The surface to be bound on this target is a greasy patch with charged and polar edges. I48, V51, P62, L63 and I66 offer nonpolar side chains, which favor a binder that can shield them from water. Around them sit basic R3 and K47, acidic D49, polar S52 and N2, aromatic Y68, and the flexible start of the chain at M1. A binder has to cover the nonpolar center without leaving the charges at its rim unanswered. The target is Repressor protein CI, a member of a family known for binding DNA and keeping a phage's lytic genes switched off. Structures and outcomes alike are computed here, not measured, so every effect on binding is a model's prediction.

Target sequence: MNRVTTFSVRLKEYRTERQLTLENLSLLVGFPCQTLSRWERGDRVPKIDAVSQIAEKLNVSPLWLIGYDVDSNIHVSAPALSKTESYILDKFRVLDFRGQSSVLNILEHEYEAMRGGESANPVSKHSKSL

The starting binder is a 90-residue helical protein that meets the target through its first two helices. Helix 1 brings mostly acidic residues toward R3 and K47, while helix 2 lays W36, Y33 and I40 over the nonpolar patch.

Starting binder sequence: SAEEEYEDLLEELEDFEEAAKKARSAEEFERRYGFWFRAIKREAKRFIRRARRKGLISKEQEDKLEKQVEKVEAALAELRRRRRRRRKKQ

Trial 1 makes the mutation R32→H in the starting design. R32, on helix 2 of the binder, uses its side chain to hydrogen-bond to the backbone of target D49. The variant ranks worse, and the starting design remains the current lead. The model gives no dependable placement for H32, so its contacts can't be read. A likely reason is that histidine lacks arginine's long, firmly positive side chain, which suits a spot beside an acidic residue.

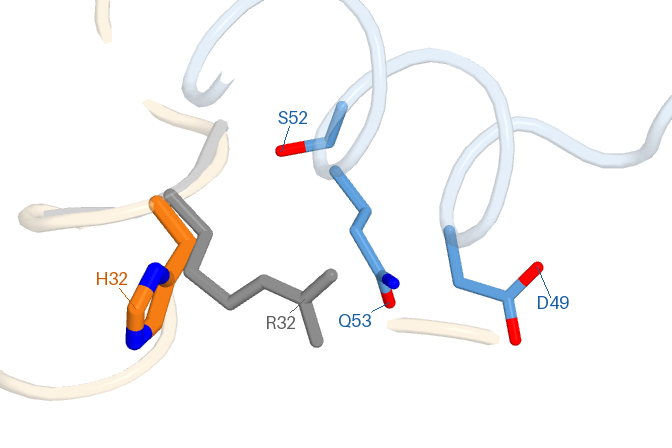
Binder mutation R32→H laid onto the earlier design's pose, with the old side chain in gray, the new one in orange and target residues D49, S52 and Q53 in blue. The close-ups each come from a single predicted structure, whose polar contacts are dashed; the discussion ignores those that don't recur across predictions.

Trial 2 makes the mutation Y33→M in the same lead. Y33 is on helix 2, where its ring lies against target I48, D49 and S52. Computed binding goes down, and the lead is unchanged. Again the variant's pose is too uncertain to show what M33 touches. Methionine is nonpolar and flexible, so the loss probably reflects the missing aromatic ring and hydroxyl at a place where greasy and polar target residues meet.

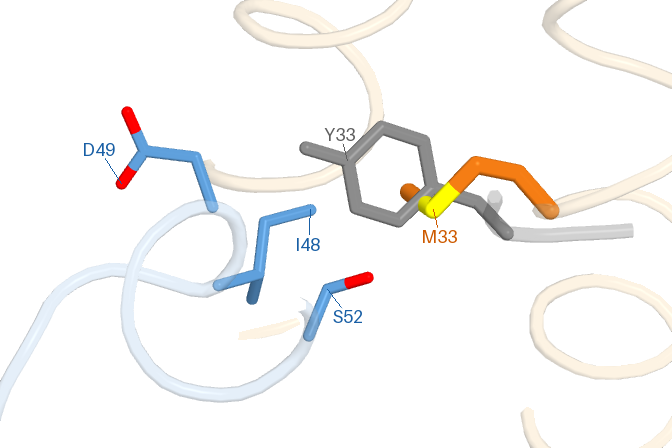
Binder mutation Y33→M laid onto the earlier design's pose, beside target residues I48, D49 and S52.

Trial 3 combines F16→L with R32→Y. F16, on helix 1, packs against target I48; R32 makes the hydrogen bond to the D49 backbone described above. The pair underperforms the current lead in silico and is not carried forward. Neither new residue has a pose firm enough to interpret. Y32, like H32 before it, gives up arginine's positive charge, which may contribute, but the share owed to F16→L is unknown.

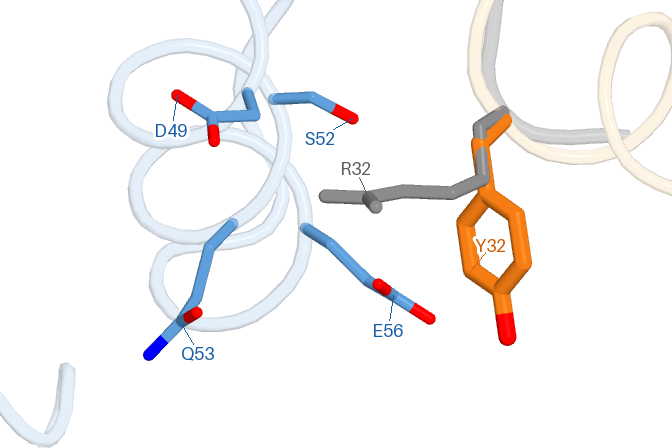
Binder mutation R32→Y laid onto the earlier design's pose, beside target residues D49, S52, Q53 and E56.

Trial 4 combines two helix 1 mutations, D8→W and D15→V. D8 forms a salt bridge with target R3 and packs on it; D15 forms one with K47 and also touches I48. The double variant ranks worse, leaving the starting design in the lead. No reliable new contacts emerge. Tryptophan can't answer the charge of R3, and valine has no polar group to offer near K47, so both changes plausibly hurt, though the trial can't divide the blame.

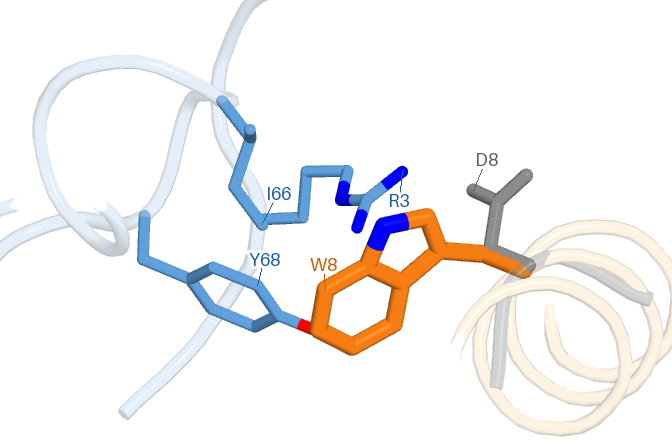
Binder mutation D8→W laid onto the earlier design's pose, beside target residues R3, I66 and Y68.

Trial 5 returns to position 15 with a single mutation, D15→Q, replacing the aspartate that pairs with K47 and packs on I48. This variant outperforms the starting design in silico and becomes the current lead. Q15 packs on both K47 and I48, and its side chain hydrogen-bonds to the backbone of I48. The salt bridge from binder E18 to K47 disappears as well. The new hydrogen bond may more than repay the lost charge pairing: here a longer, neutral, polar side chain appears to suit the target better than a short acid.

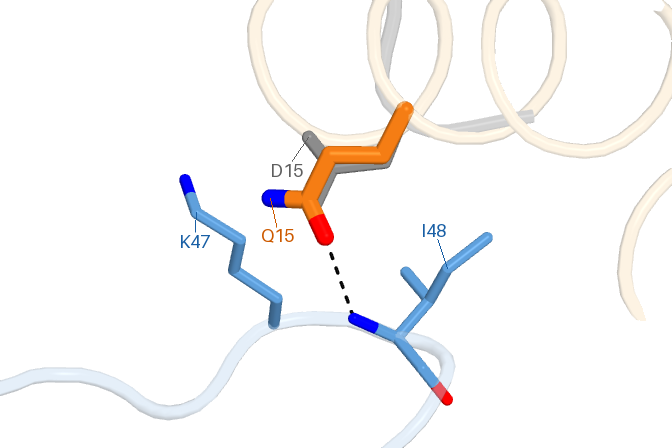
Binder mutation D15→Q beside target residues K47 and I48.

Trial 6 adds W36→F and E43→A on helix 2. In the current lead, W36 covers target I48, V51, P62, L63 and I66, while E43 lies against Y68. Computed binding goes up by a large margin, and the double variant takes over as the lead. F36 keeps most of the patch, gaining S52 and losing L63; A43 now reaches L63 along with Y68. On helix 1, E5 packs on R3 and hydrogen-bonds to Y68, and E12 reaches I48, although F35 lets go of L63 and I40 of Y68. Smaller side chains may fit this nonpolar surface with less crowding, and alanine removes a charge from it. Which mutation matters more is not resolved.

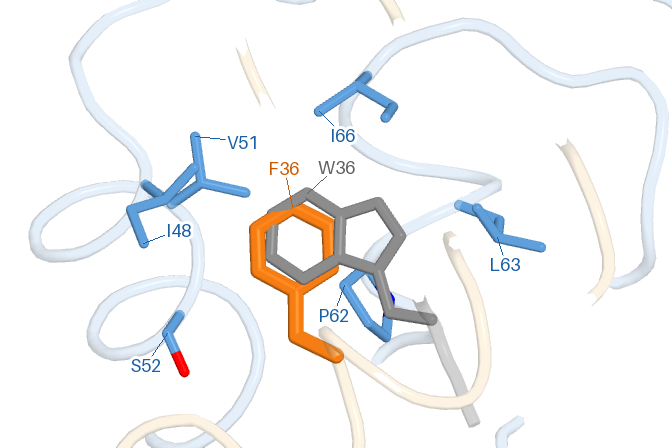
Binder mutation W36→F beside target residues I48, V51, S52, P62, L63 and I66.

Trial 7 pairs E5→Y with Q15→E, both on helix 1. E5 packs on R3 and Y68 and hydrogen-bonds to Y68; Q15 holds K47 and I48 as before. The result ranks far worse, so the lead stays. Y5 keeps only R3, and F36 loses S52. E15 retains every contact of Q15, so the contacts show no cost at that position. The lost hydrogen bond to Y68 is the more visible damage, but the two mutations are not tested apart.

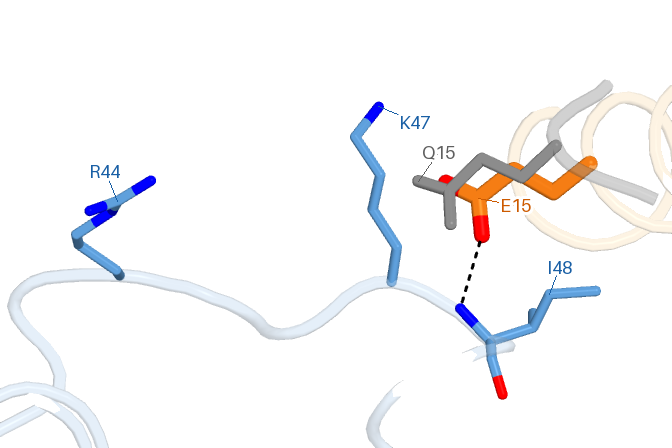
Binder mutation Q15→E beside target residues R44, K47 and I48.

Trial 8 pairs A43→Q with R50→K on helix 2. A43 packs on target L63 and Y68, and R50 hydrogen-bonds to N2. Against the current lead, this version underperforms heavily in silico and is dropped. Q43 gains M1, including a side-chain hydrogen bond to its backbone, and keeps Y68 but leaves L63. K50 has only faint contact with M1 and N2, and E5 no longer packs on R3. A polar side chain beside nonpolar L63 is a poor match, and lysine seems a weak substitute for arginine near N2; either could contribute.

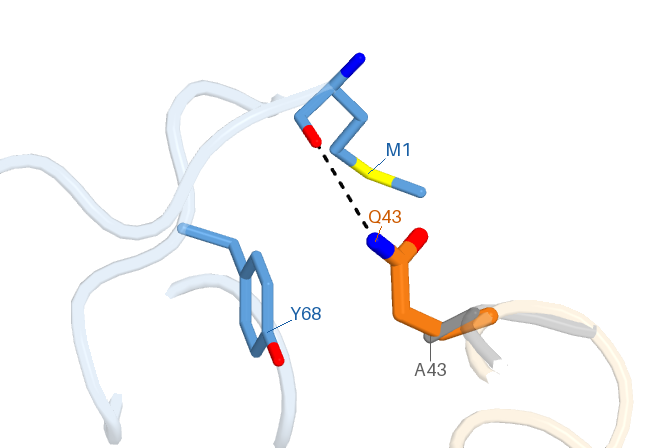
Binder mutation A43→Q beside target residues M1 and Y68, with the old binder laid onto the new pose.

Trial 9 keeps R50 and pairs A43→Q with D8→E. D8 packs on R3 and bridges to it, while A43 again covers L63 and Y68. Predicted binding ranks worse, with no change of lead. E8 preserves both of D8's interactions, as expected when one acid replaces another. Q43 once more exchanges L63 for M1. Elsewhere, E5 loses R3 and its hydrogen bond to Y68, and F36 loses S52. The contacts point toward position 43 more than position 8, without proving it.

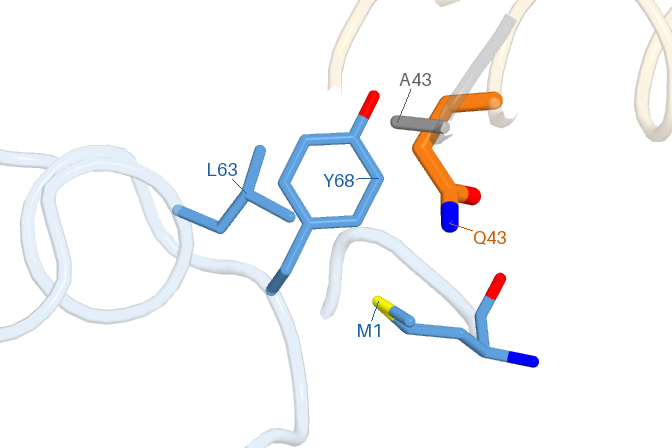
Binder mutation A43→Q beside target residues M1, L63 and Y68.

Trial 10 places two tyrosines side by side on helix 1 through D8→Y and L9→Y. D8 holds R3 by charge and packing; L9 only grazes R3 and Y68. Computed binding goes down sharply, and the lead holds. The model can't place either tyrosine with confidence. Losing the negative charge opposite R3 is a reasonable explanation, and the added bulk at position 9 may also interfere.

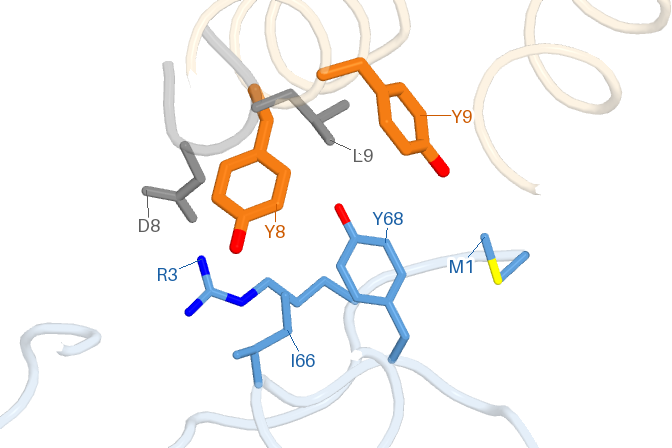
Binder mutations D8→Y and L9→Y beside target residues M1, R3, I66 and Y68.

Trial 11 combines Q15→Y with F36→R. Q15 packs on K47 and I48 and hydrogen-bonds to the I48 backbone, while F36 sits on I48, V51, S52, P62 and I66. The variant ranks far worse than the current lead and is set aside. Its pose is not trustworthy enough to reveal new contacts. A charged arginine in the middle of a nonpolar patch is the likelier problem, though Y15 also gives up glutamine's amide.

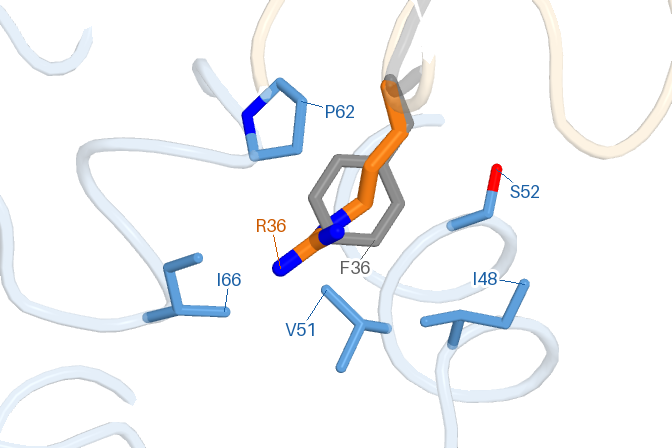
Binder mutation F36→R laid onto the earlier design's pose, beside target residues I48, V51, S52, P62 and I66.

Trial 12 brings larger nonpolar groups to helix 2 with A39→L and R42→F. A39 packs on L63, and R42 has little contact beyond a light brush with M1. The outcome is level with the current lead, which therefore stays in place. L39 covers P62 as well as L63, F42 packs on M1, and the whole binder shifts. The extra nonpolar contact brings no predicted gain, perhaps because the added bulk disturbs the fit elsewhere.

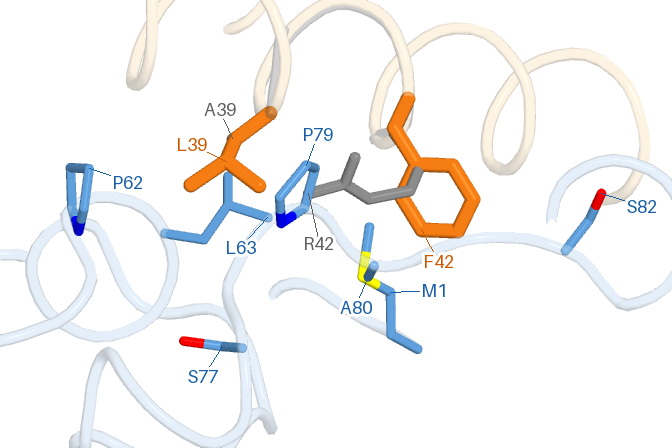
Binder mutations A39→L and R42→F beside target residues M1, P62, L63, S77, P79, A80 and S82, with the old binder laid onto the new pose.

Trial 13 combines E5→D with A43→Q. E5 touches R3 and Y68 and hydrogen-bonds to Y68; A43 covers L63 and Y68. In silico, the pair underperforms the lead, which is retained. D5 has no lasting contact with the target, and Q43 again swaps L63 for M1. The backbone hydrogen bond from R32 to S52 is lost, as is F36's packing on S52. Aspartate keeps the charge of E5 but is shorter, which may explain its failure to reach; the separate cost of Q43 stays open.

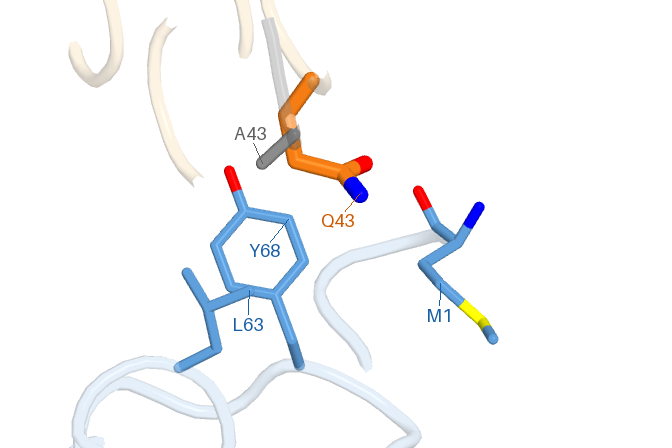
Binder mutation A43→Q beside target residues M1, L63 and Y68.

Trial 14 trims helix 2 with F35→I and A39→G. F35 packs on P62 and I74, and A39 on L63. The variant ranks better and becomes the current lead. I35 keeps both of F35's contacts, while G39 scarcely meets M1 and L63. The binder shifts, and F36 picks up L63 while giving up S52. Less bulk on this face may let F36 cover the nonpolar patch more fully, but the two mutations can't be credited separately.

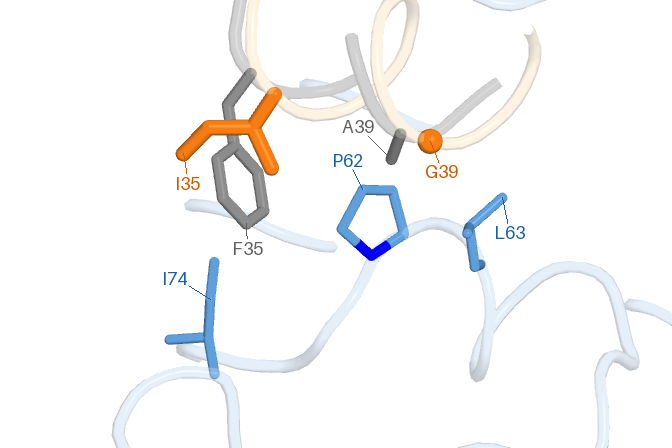
Binder mutations F35→I and A39→G beside target residues P62, L63 and I74.

Trial 15 joins F16→I on helix 1 with R46→Y on helix 2. F16 packs on I48, and R46 barely meets M1. Computed binding drops steeply, and the lead is kept. I16 still packs on I48 and Y46 gains M1, yet the pose moves and I35 loses I74. These contacts don't account for so large a fall.

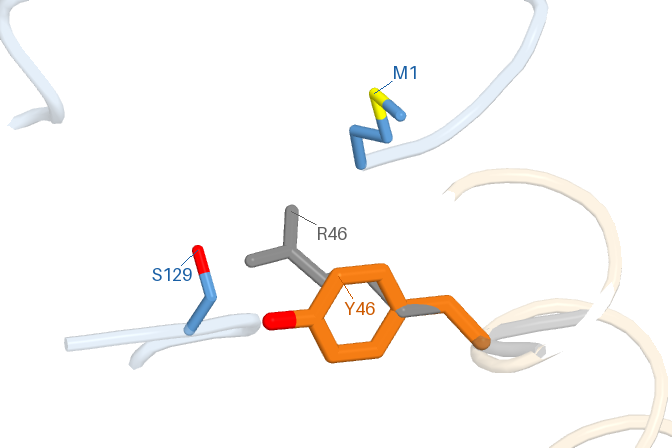
Binder mutation R46→Y beside target residues M1 and S129, with the old binder laid onto the new pose.

Trial 16 combines Y33→M with G39→W. Y33 covers I48, D49 and S52, and G39 makes only slight contact with M1 and L63. The variant ranks worse, so the lead does not change. M33 keeps I48 and D49 but loses S52. W39 spreads over S61, P62, L63, I74, A78 and P79, while I35 loses I74 and F36 loses L63. The bulky tryptophan may win its own contacts at the expense of its neighbors'.

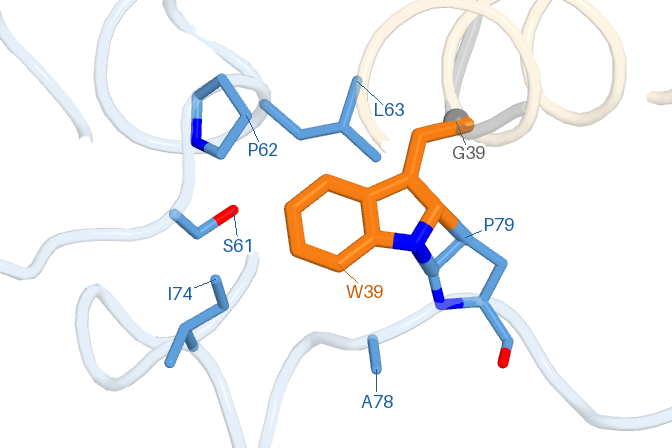
Binder mutation G39→W beside target residues S61, P62, L63, I74, A78 and P79, with the old binder laid onto the new pose.

The overall best is the lead from trial 14, which carries D15→Q, W36→F, E43→A, F35→I and A39→G. It ranks far better than the starting design, and its predicted interface is confident.

Final binder sequence: SAEEEYEDLLEELEQFEEAAKKARSAEEFERRYGIFFRGIKRAAKRFIRRARRKGLISKEQEDKLEKQVEKVEAALAELRRRRRRRRKKQ

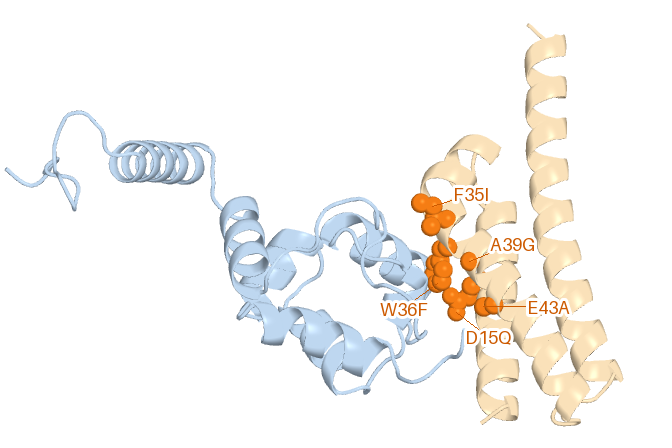
The whole final complex, with the target in pale blue, the binder in pale orange and the side chains that differ from the start shown as orange spheres.

For this target, the predictions favor a compact nonpolar center on helix 2. Phenylalanine at position 36 covers I48, V51, P62, L63 and I66, and isoleucine at 35 reaches P62 and I74. Position 43 favors small alanine: glutamine appears in three losing pairs and loses L63 each time. Position 39 favors little bulk, since leucine brings no gain and tryptophan ranks worse, each alongside another mutation.

The rim calls for more specific chemistry. At position 15, glutamine beats aspartate in a direct, single-mutation comparison, holding K47 and the I48 backbone. Tyrosine at 33 and arginine at 32 are each supported by a single-mutation loss. An acid at 8 suits R3, and glutamate at 5 has the reach to hydrogen-bond to Y68, though the evidence at both positions comes from paired mutations. The same caution applies to keeping phenylalanine at 16 and arginine at 50.

What the predictions advise against is charge in the nonpolar center, loss of the acid facing R3, and bulk added merely to touch more of the target. A new contact helps only if the neighboring contacts survive it.